The target was a HicA family addiction module toxin from Burkholderiaceae.

Target sequence: MSKHFSSDKDMHAAIASLVRDGWTHQTKGRGKHPKVIAPNGRAMSYPLTPSDWRAVRNLRRDAARLAALPRGKSRQG

Starting nanobody sequence: QLQLVESGGGLVQPGGSLRLSCEASGFEYRIGSMGWYRQAPGKQRELVAFILNSGFTTYADSVKGRFTISRDNAKNTVYLQMNSLRPEDTAIYYCATYAQPIGTGAPTRRYWGKGTPVTVSS

A model of the two together, with the target as the first chain:
């Protein structure tokens, strides 16, 4: 059951791509930023409504850095 | 079963080059992000380079400008071109991939190769 990840089409596609690659999408409470969780258990937030057109490129770069890290420990995870 | 087979390691002099290859093969797996890690004796395994399915990459600061990661998605193969090698690059290099068994509902997991040794010495 697909969720709508963002009203911005490019951000939505970027998050959908991560989910297809095995990331988990997590919606936070209302008014908070949603998260994506890499297969290594590490998470990052993304802006539901990006304020900068470069935000998608930054997200993809940050996702690569996050996924490359070792598996997070329980206090970090 | 998913198998990761590294090749291309060996002994090389400082300033030399090597190209590592890692083919991910396995019936009914979706291969995702791929990367290279290394571990020198007495040290923790560290990231060298990582590449998403989308083509976005990240590198350890110590290898930027000298190493290049790339992938051939048709062959599920990731490469590491290592130029201007230094003695500090001596390590066992490990291929890693995120992969998911197709059609089982199992989660995506990180799989590791056996490693290929690289020695940079005079």
């Amino acid at each position: 059951m697909s969720k709508h990840f963002s009203s911005d089409k490019d951000m939505h596609a970027a998050i959908a791509s991560l989910v297809r690659d095995g990331w988990t999408h997590q919606t936070k409470g209302r008014g908070k930023h949603p998260k994506v969780i890499a297969p290594n258990g590490r998470a990052m937030s993304y802006p539901l409504t990006p304020s900068d057109w470069r935000a998608v490129r930054n997200l993809r770069r940050d996702a690569a850095r996050l996924a490359a890290l070792p598996r997070g420990k329980s206090r970090q995870g | 079963q998913l198998q990761l087979v590294e090749s291309g390691g060996g002994l090389v002099q400082p300033g030399g080059s090597l190209r590592l290859s890692c083919e991910a093969s396995g019936f009914e797996y979706r291969i995702g992000s791929m990367g290279w890690y290394r571990q020198a004796p007495g040290k923790q395994r560290e990231l060298v380079a990582f590449i998403l399915n989308s083509g976005f990459t990240t590198y350890a600061d110590s290898v930027k400008g000298r190493f290049t990661i790339s992938r051939d998605n048709a062959k599920n193969t990731v490469y590491l071109q290592m130029n201007s090698l230094r003695p500090e690059d001596t390590a066992i290099y490990y291929c890693a991939t995120y992969a998911q068994p197709i059609g089982t509902g199992a989660p995506t997991r990180r799989y590791w190769g056996k490693g290929t040794p690289v020695t940079v010495s005079s």

All structures and effects on binding described here were computed, and none was tested by experiment.

The first design made the change Asn53Arg in the nanobody's CDR2, where the asparagine had rested against the target's Asp21 and hydrogen-bonded to it. The predicted grip on the target neither tightened nor loosened. The arginine only grazed Asp21, and the binder's Arg30 came near the like-charged target Arg20, so the added charge apparently earned little. The starting design remained the template, the best sequence so far and the basis for further changes.

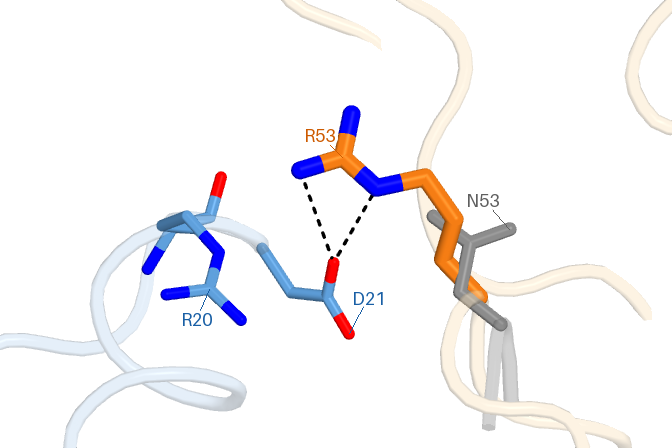
Asn53Arg near target Arg20 and Asp21, with the old side chain in gray, the new one in orange and target residues in blue. Each close-up shows one of several predicted models, with close polar atoms joined by dashes; only those that persist from model to model count as bonds in the text.

Thr58Met replaced a CDR2 threonine that lay against Ala64 and Arg65 on a target helix. The modeled interface was likely equal to that of the template, and the change was dropped. Methionine met the same two residues, which suggested that its extra length found nothing more to hold.

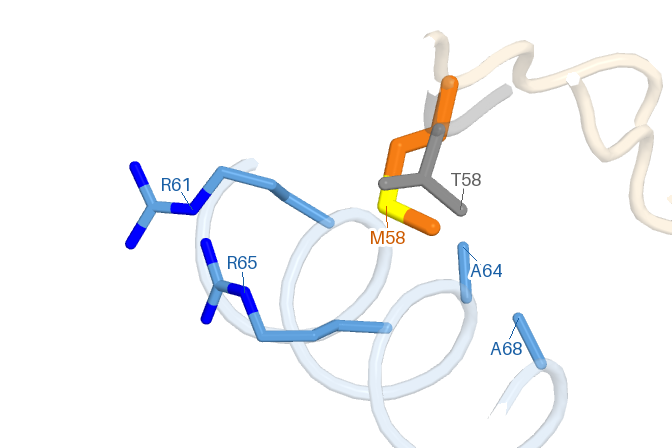
Thr58Met beside target Arg61, Ala64, Arg65 and Ala68.

Phe56Val removed a CDR2 aromatic ring that had leaned on the target's Arg60. As a result, predicted affinity increased, and the variant became the template. Valine kept the contact with Arg60 and added no other, so the contacts alone did not explain the gain. The bulky ring may simply have been harder to accommodate beside that arginine.

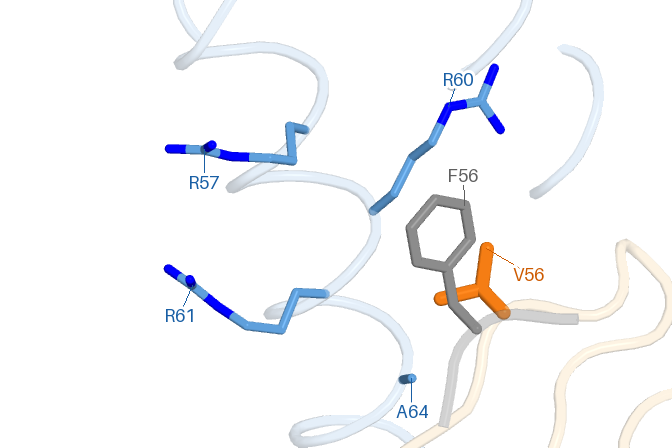
Phe56Val with target Arg57, Arg60, Arg61 and Ala64.

Ser33Arg put a long, charged side chain in CDR1, in place of a serine that had no lasting contact with the target. The computed effect on binding was strongly negative, and the serine stayed. The nanobody could no longer be placed reliably on the target. A plausible reading was that position 33 had too little room for arginine, even though serine had not reached across the gap.

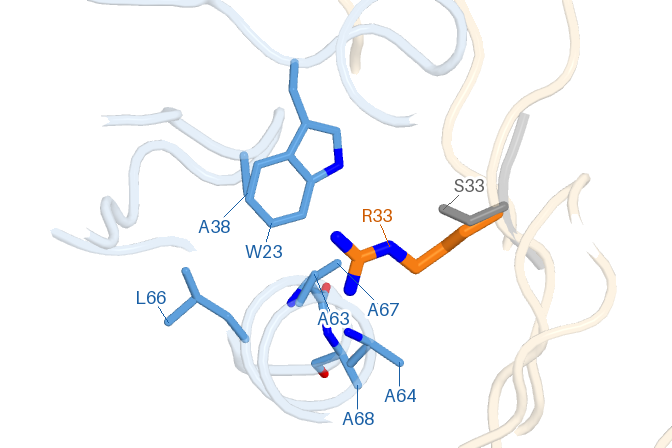
Ser33Arg laid onto the template's pose, with target residues including Trp23, Ala38, Ala63 and Ala67.

Ser33Asn + Val56Glu exchanged the same noncontacting serine for an amide and put an acid where valine had touched the target's Arg60. The predicted grip loosened greatly, and neither change was kept. No dependable model of the complex emerged. Glutamate would ordinarily suit a neighboring arginine, which cast suspicion on crowding at position 33, but the two changes were not separated.

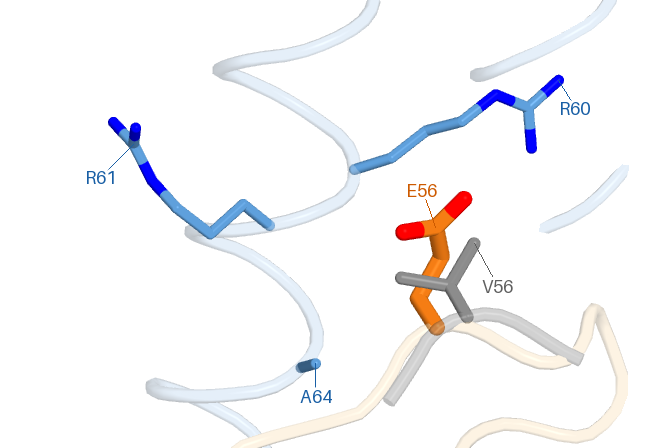
Val56Glu with target Arg60, Arg61 and Ala64.

Leu52Ile + Arg110Tyr altered two loops at once. In the template, Leu52 of CDR2 sat against the target's Ala64, and Arg110 of CDR3 donated a hydrogen bond to the target backbone at Leu69. The interface was predicted to be far worse than that of the template, which was retained. The variant's position on the target was uncertain. Isoleucine branches closer to the backbone than leucine, and tyrosine lacks arginine's flexible array of donors, so either change or both could have been responsible.

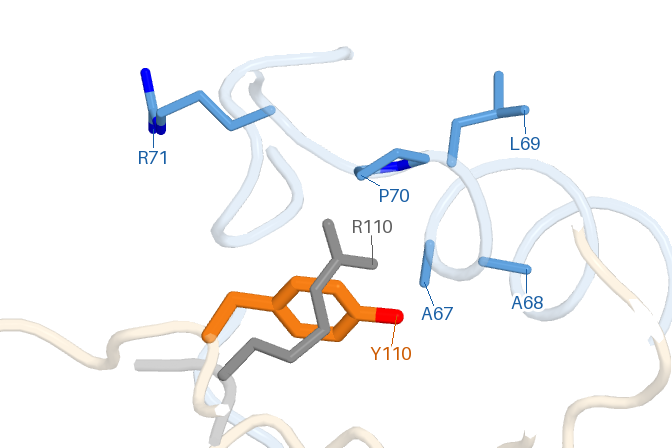
Arg110Tyr alongside the target segment from Ala67 to Arg71.

Phe50Ile changed the CDR2 residue whose ring covered the target's Ala67 and Ala68. Computed affinity decreased sharply as a result, and the phenylalanine was kept. The variant gave no trustworthy arrangement from which to read contacts. Adjacent alanines make a low, nonpolar patch on a helix, and a broad ring probably covered it better than a smaller branched chain could.

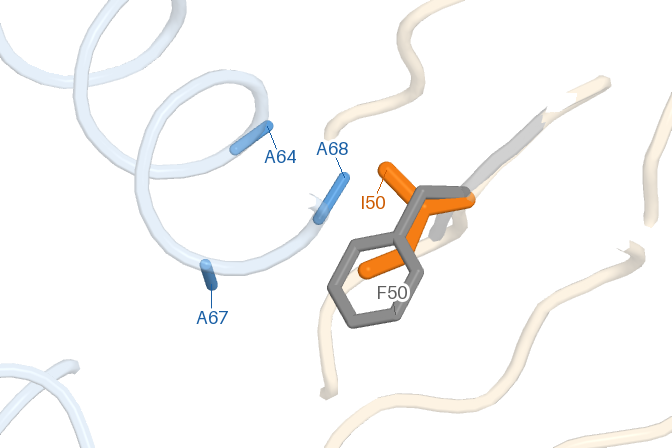
Phe50Ile laid onto the template's pose, next to target Ala64, Ala67 and Ala68.

Asn53Arg + Val56Asp combined two CDR2 changes. In this template Asn53 only brushed the target's Asp21, while Val56 lay against the target's Arg60. The predicted effect on binding was positive, and both changes entered the template. Asp56 kept the contact with Arg60 and added a salt bridge to it, and Arg53 settled against Asp21. Elsewhere, the binder's Arg30 hydrogen-bonded to the backbone of target Arg20, bringing like charges together, and the binder's Tyr98 lost its packing and hydrogen bond with target Ala67. The salt bridge was the likeliest source of the gain, since Asn53Arg alone had been neutral in the starting design, although Val56Asp was not tested by itself.

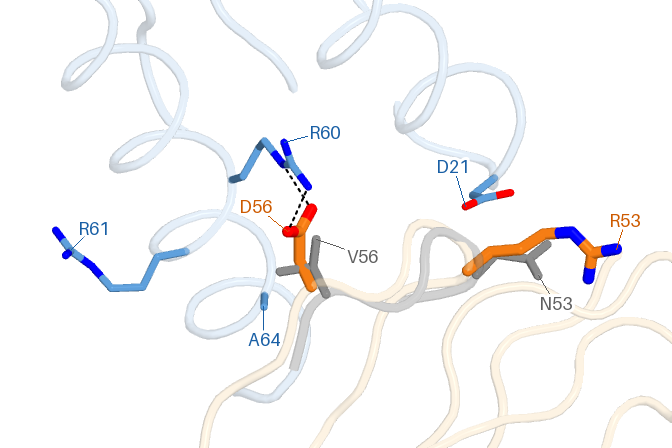
Asn53Arg + Val56Asp with target Asp21, Arg60, Arg61 and Ala64.

Ser33Gly removed the side chain of the CDR1 serine, which still had no regular partner on the target. The modeled grip tightened, and glycine was carried forward in the new template. Gly33 made no lasting contact either, but the binder's Tyr98 recovered both its packing against target Ala67 and its hydrogen bond to that residue's backbone. The benefit therefore seemed indirect: less bulk or a more pliant backbone may have let neighboring residues seat themselves, consistent with the poor showing of both designs that enlarged this position.

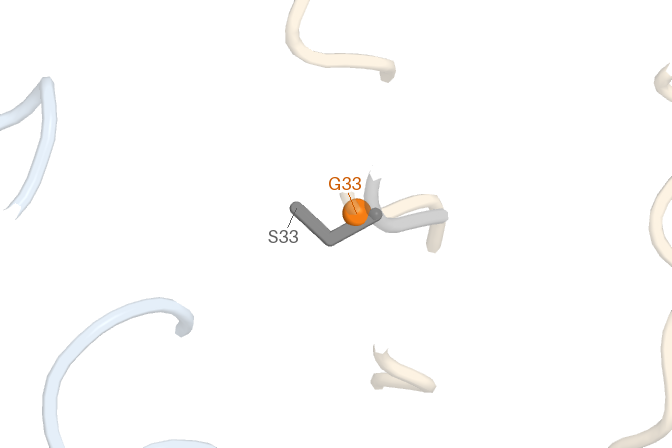
Ser33Gly, with no target residue close enough to be drawn.

Thr57Tyr + Tyr98Leu changed a CDR2 threonine that skimmed the target's Ala64 and the CDR3 tyrosine that spanned the target's Pro39 and Ala67. The computed interface was likely worse than that of the template, so the pair was set aside. Tyr57 reached Ala64 no better than threonine had. Leu98 still touched Pro39, but it lost the packing on Ala67 and, having no hydroxyl, the backbone hydrogen bond as well. These losses pointed to position 98 without ruling out a cost at 57.

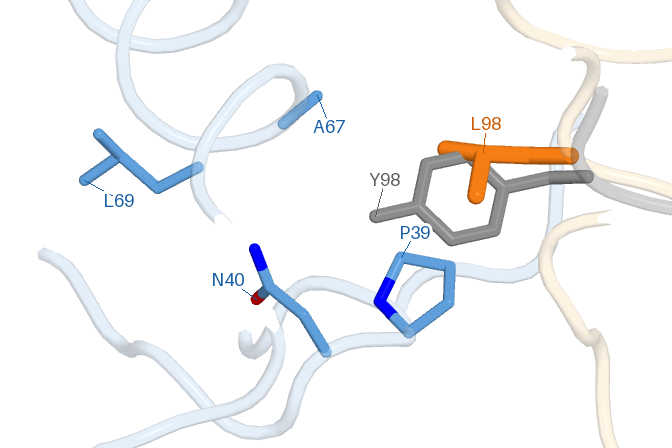
Tyr98Leu with target Pro39, Asn40, Ala67 and Leu69.

Asp56Phe returned the original ring to the position where aspartate had paired with the target's Arg60. With this change predicted affinity decreased, and the aspartate stayed. Phenylalanine still lay against Arg60 but could form no salt bridge. Together with the earlier preference for valine over phenylalanine, this suggested that both compact size and negative charge suited the site.

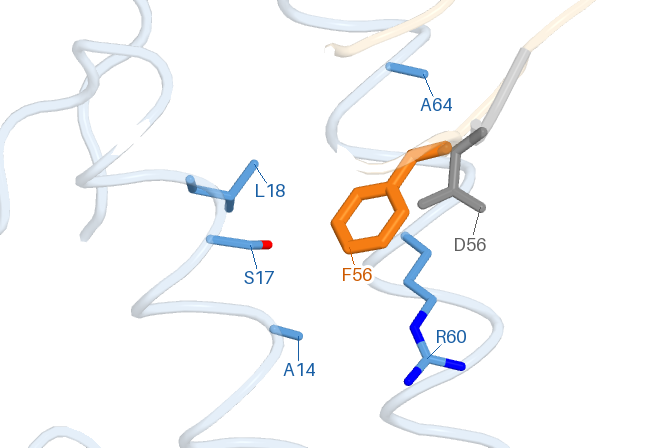
Asp56Phe with target Ala14, Ser17, Leu18, Arg60 and Ala64.

Thr104Pro placed a proline in CDR3, at a threonine that made no sustained contact with the target. The modeled effect on binding was neutral, and the template was unchanged. Proline did not engage the target either, and any stiffening of the loop appeared to matter little.

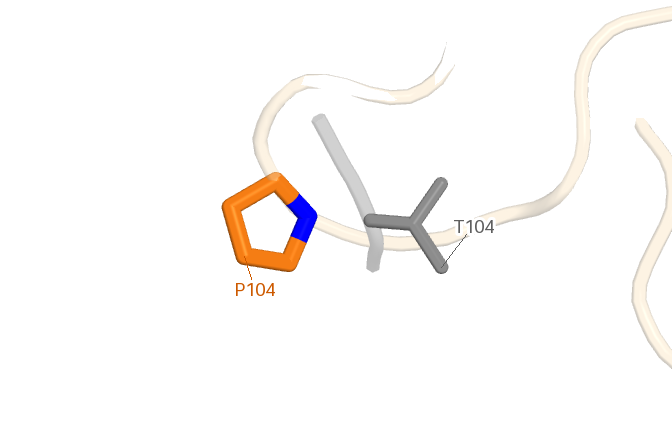
Thr104Pro, with no target residue near enough to appear.

Phe50Ile + Asp56Leu put aliphatic side chains in place of the ring over target Ala67 and Ala68 and the acid paired with target Arg60. The predicted grip became much looser, and the design was discarded. Its binding geometry could not be established. Phe50Ile alone had been enough for a large loss in an earlier template, so the cost of the leucine, which could not form the salt bridge, remained unknown.

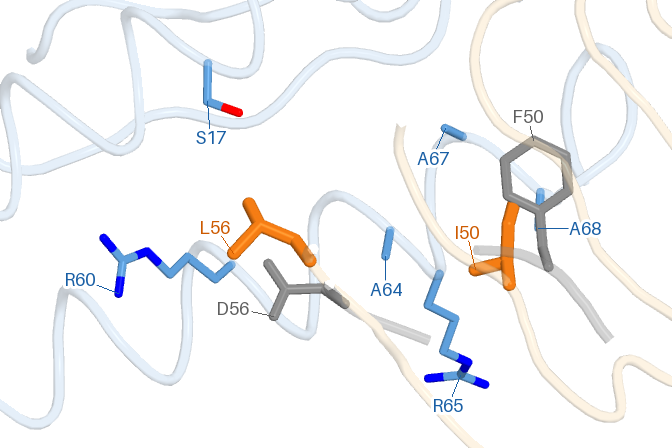
Phe50Ile + Asp56Leu with target residues including Arg60, Ala64, Ala67 and Ala68.

Leu52Phe enlarged the CDR2 leucine that now nestled against the target's Ala63 and Ala64. The predicted interface was far poorer than that of the template, and leucine was retained. The nanobody shifted on the target, with Phe52 meeting Leu18 and Arg60 instead. The binder's Gly33 gained a backbone hydrogen bond to target Asp21, and its framework Tyr37 moved its hydrogen bond from the backbone of target Ala68 to that of Ala64 while coming to rest on Ala68. Meanwhile the binder's Leu47 came off Ala68, and its Phe50 came off Ala67. The ring was probably too large for the leucine's place, and the new contacts did not appear to repay the disturbed packing.

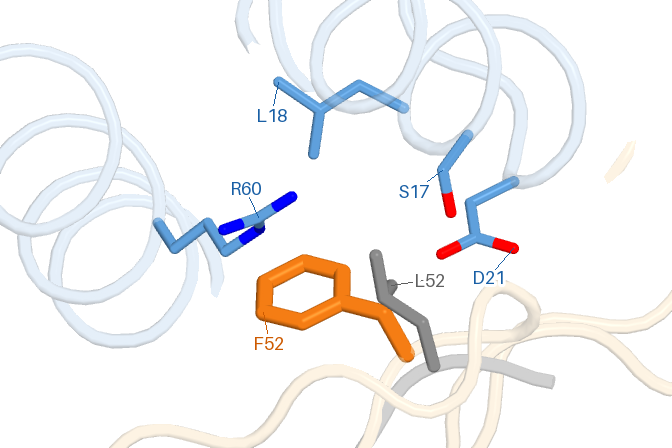
Leu52Phe with the template laid onto the variant's pose, near target Ser17, Leu18, Asp21 and Arg60.

Phe50Asp substituted a short acid for the CDR2 ring lying over target Ala67 and Ala68. Expected affinity fell steeply as a result, and the change was not kept. No convincing bound structure was obtained. Aspartate presumably gave up the nonpolar cover while bringing a charge to methyl groups that could not compensate for its loss of water.

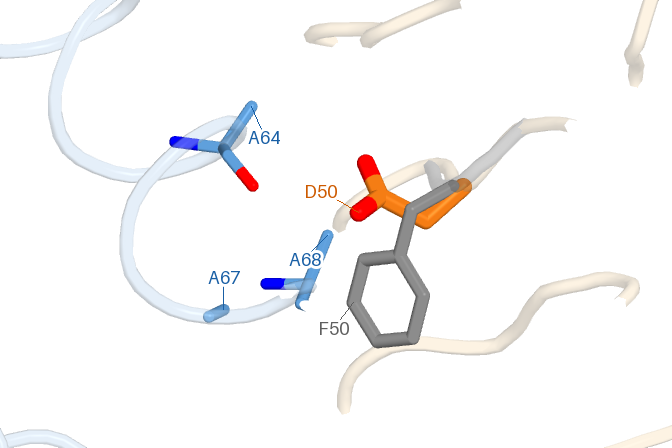
Phe50Asp laid onto the template's pose, beside target Ala64, Ala67 and Ala68.

Arg110Ser shortened the CDR3 arginine that hydrogen-bonded to the target backbone at both Ala67 and Leu69. The predicted effect on binding was severely negative, and the arginine stayed. The variant had no well-defined placement on the target. Backbone carbonyls at the end of a helix are good partners for a positively charged donor, and serine was probably too short to reach them.

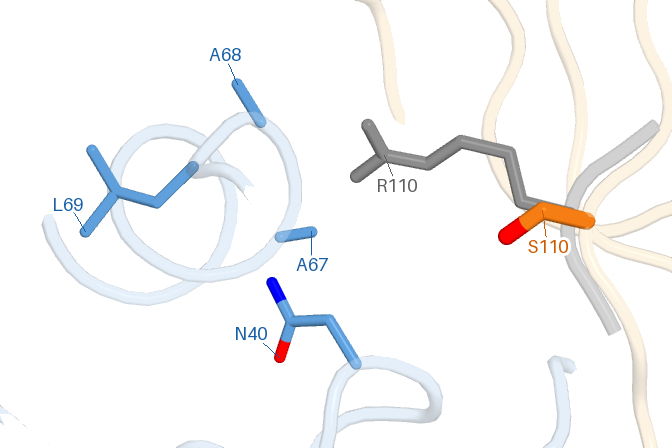
Arg110Ser laid onto the template's pose, with target Asn40, Ala67, Ala68 and Leu69.

Gln100Arg + Thr108Val changed two CDR3 residues, a glutamine without a steady partner and a threonine that rested on the target's Pro39. The computed grip was neither tighter nor looser, and the template stood. Arg100 made only glancing contact with target Gly22, while Val108 touched both Gly22 and Pro39. Valine has nearly the shape of threonine, so the result suggested that the hydroxyl was dispensable against these loop residues.

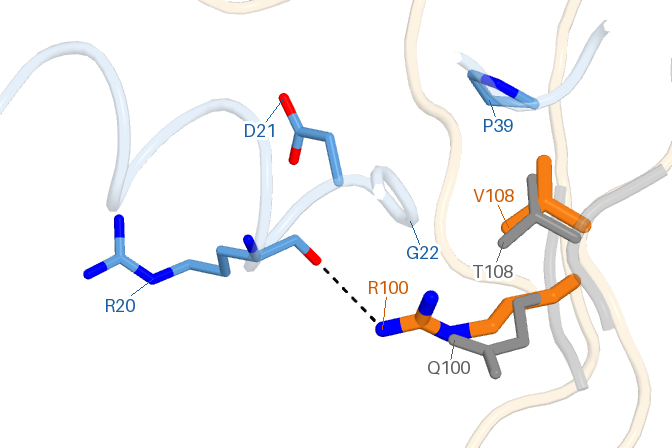
Gln100Arg + Thr108Val with target Arg20, Asp21, Gly22 and Pro39.

Thr57Ala + Thr108Tyr trimmed the CDR2 threonine that scarcely reached target Ala64 and enlarged the CDR3 threonine on target Pro39. The modeled interface was likely worse than that of the template, and neither change was adopted. Ala57 remained at the margin of Ala64, whereas Tyr108 spread over the target's Asp21, Gly22 and Pro39. The contacts did not account for the loss, which could have come from crowding by the ring or from a less well supported CDR2.

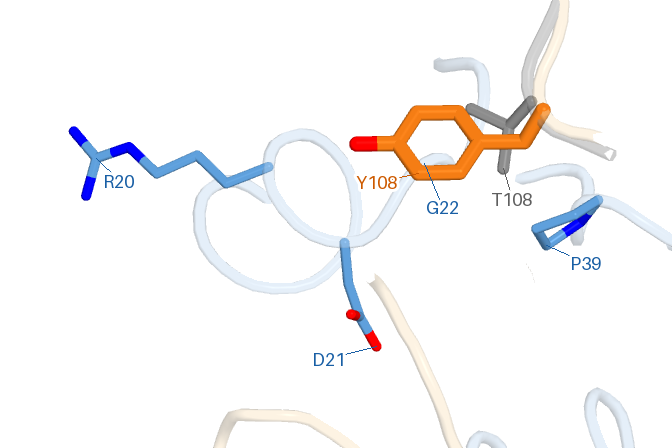
Thr108Tyr with target Arg20, Asp21, Gly22 and Pro39.

The best design overall differed from the start by Ser33Gly + Asn53Arg + Phe56Asp. It was predicted to bind far better than the starting nanobody, with moderate confidence in the modeled interface.

Final nanobody sequence: QLQLVESGGGLVQPGGSLRLSCEASGFEYRIGGMGWYRQAPGKQRELVAFILRSGDTTYADSVKGRFTISRDNAKNTVYLQMNSLRPEDTAIYYCATYAQPIGTGAPTRRYWGKGTPVTVSS

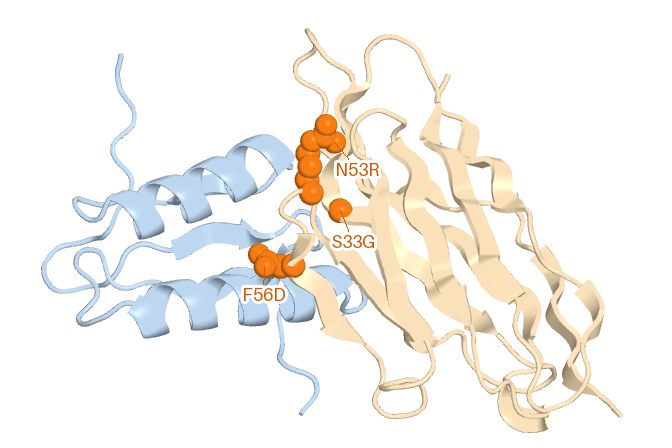
The whole final complex, with the target in pale blue, the binder in pale orange and the side chains that differ from the start as orange spheres.

The predictions favored a binder that fitted closely over the target's alanine-rich helix, from Ala63 to Ala68. Its nonpolar center was an aromatic ring at binder position 50 and a leucine at 52, flanked by Leu47 and Thr58. Around that center, long hydrogen-bond donors reached the target backbone at the end of the helix: Tyr37 to Ala68, Tyr98 to Ala67, and Arg110 to Ala67 and Leu69. The framework positions 37 and 47 were never varied, so their importance was inferred from contacts alone. The models also favored glycine at binder position 33 and a compact acid at 56, facing the target's Arg60. Arginine at 53 accompanied that acid but showed no benefit alone.

Binder positions 58, 100 and 104 tolerated the changes tried, and 108 accepted valine in place of threonine against the target's Pro39. The predictions argued against bulk at 33, a phenyl ring at 52 or 56, an aliphatic or acidic replacement for the ring at 50, a short side chain at 110 and, less certainly, leucine at 98 or tyrosine at 108.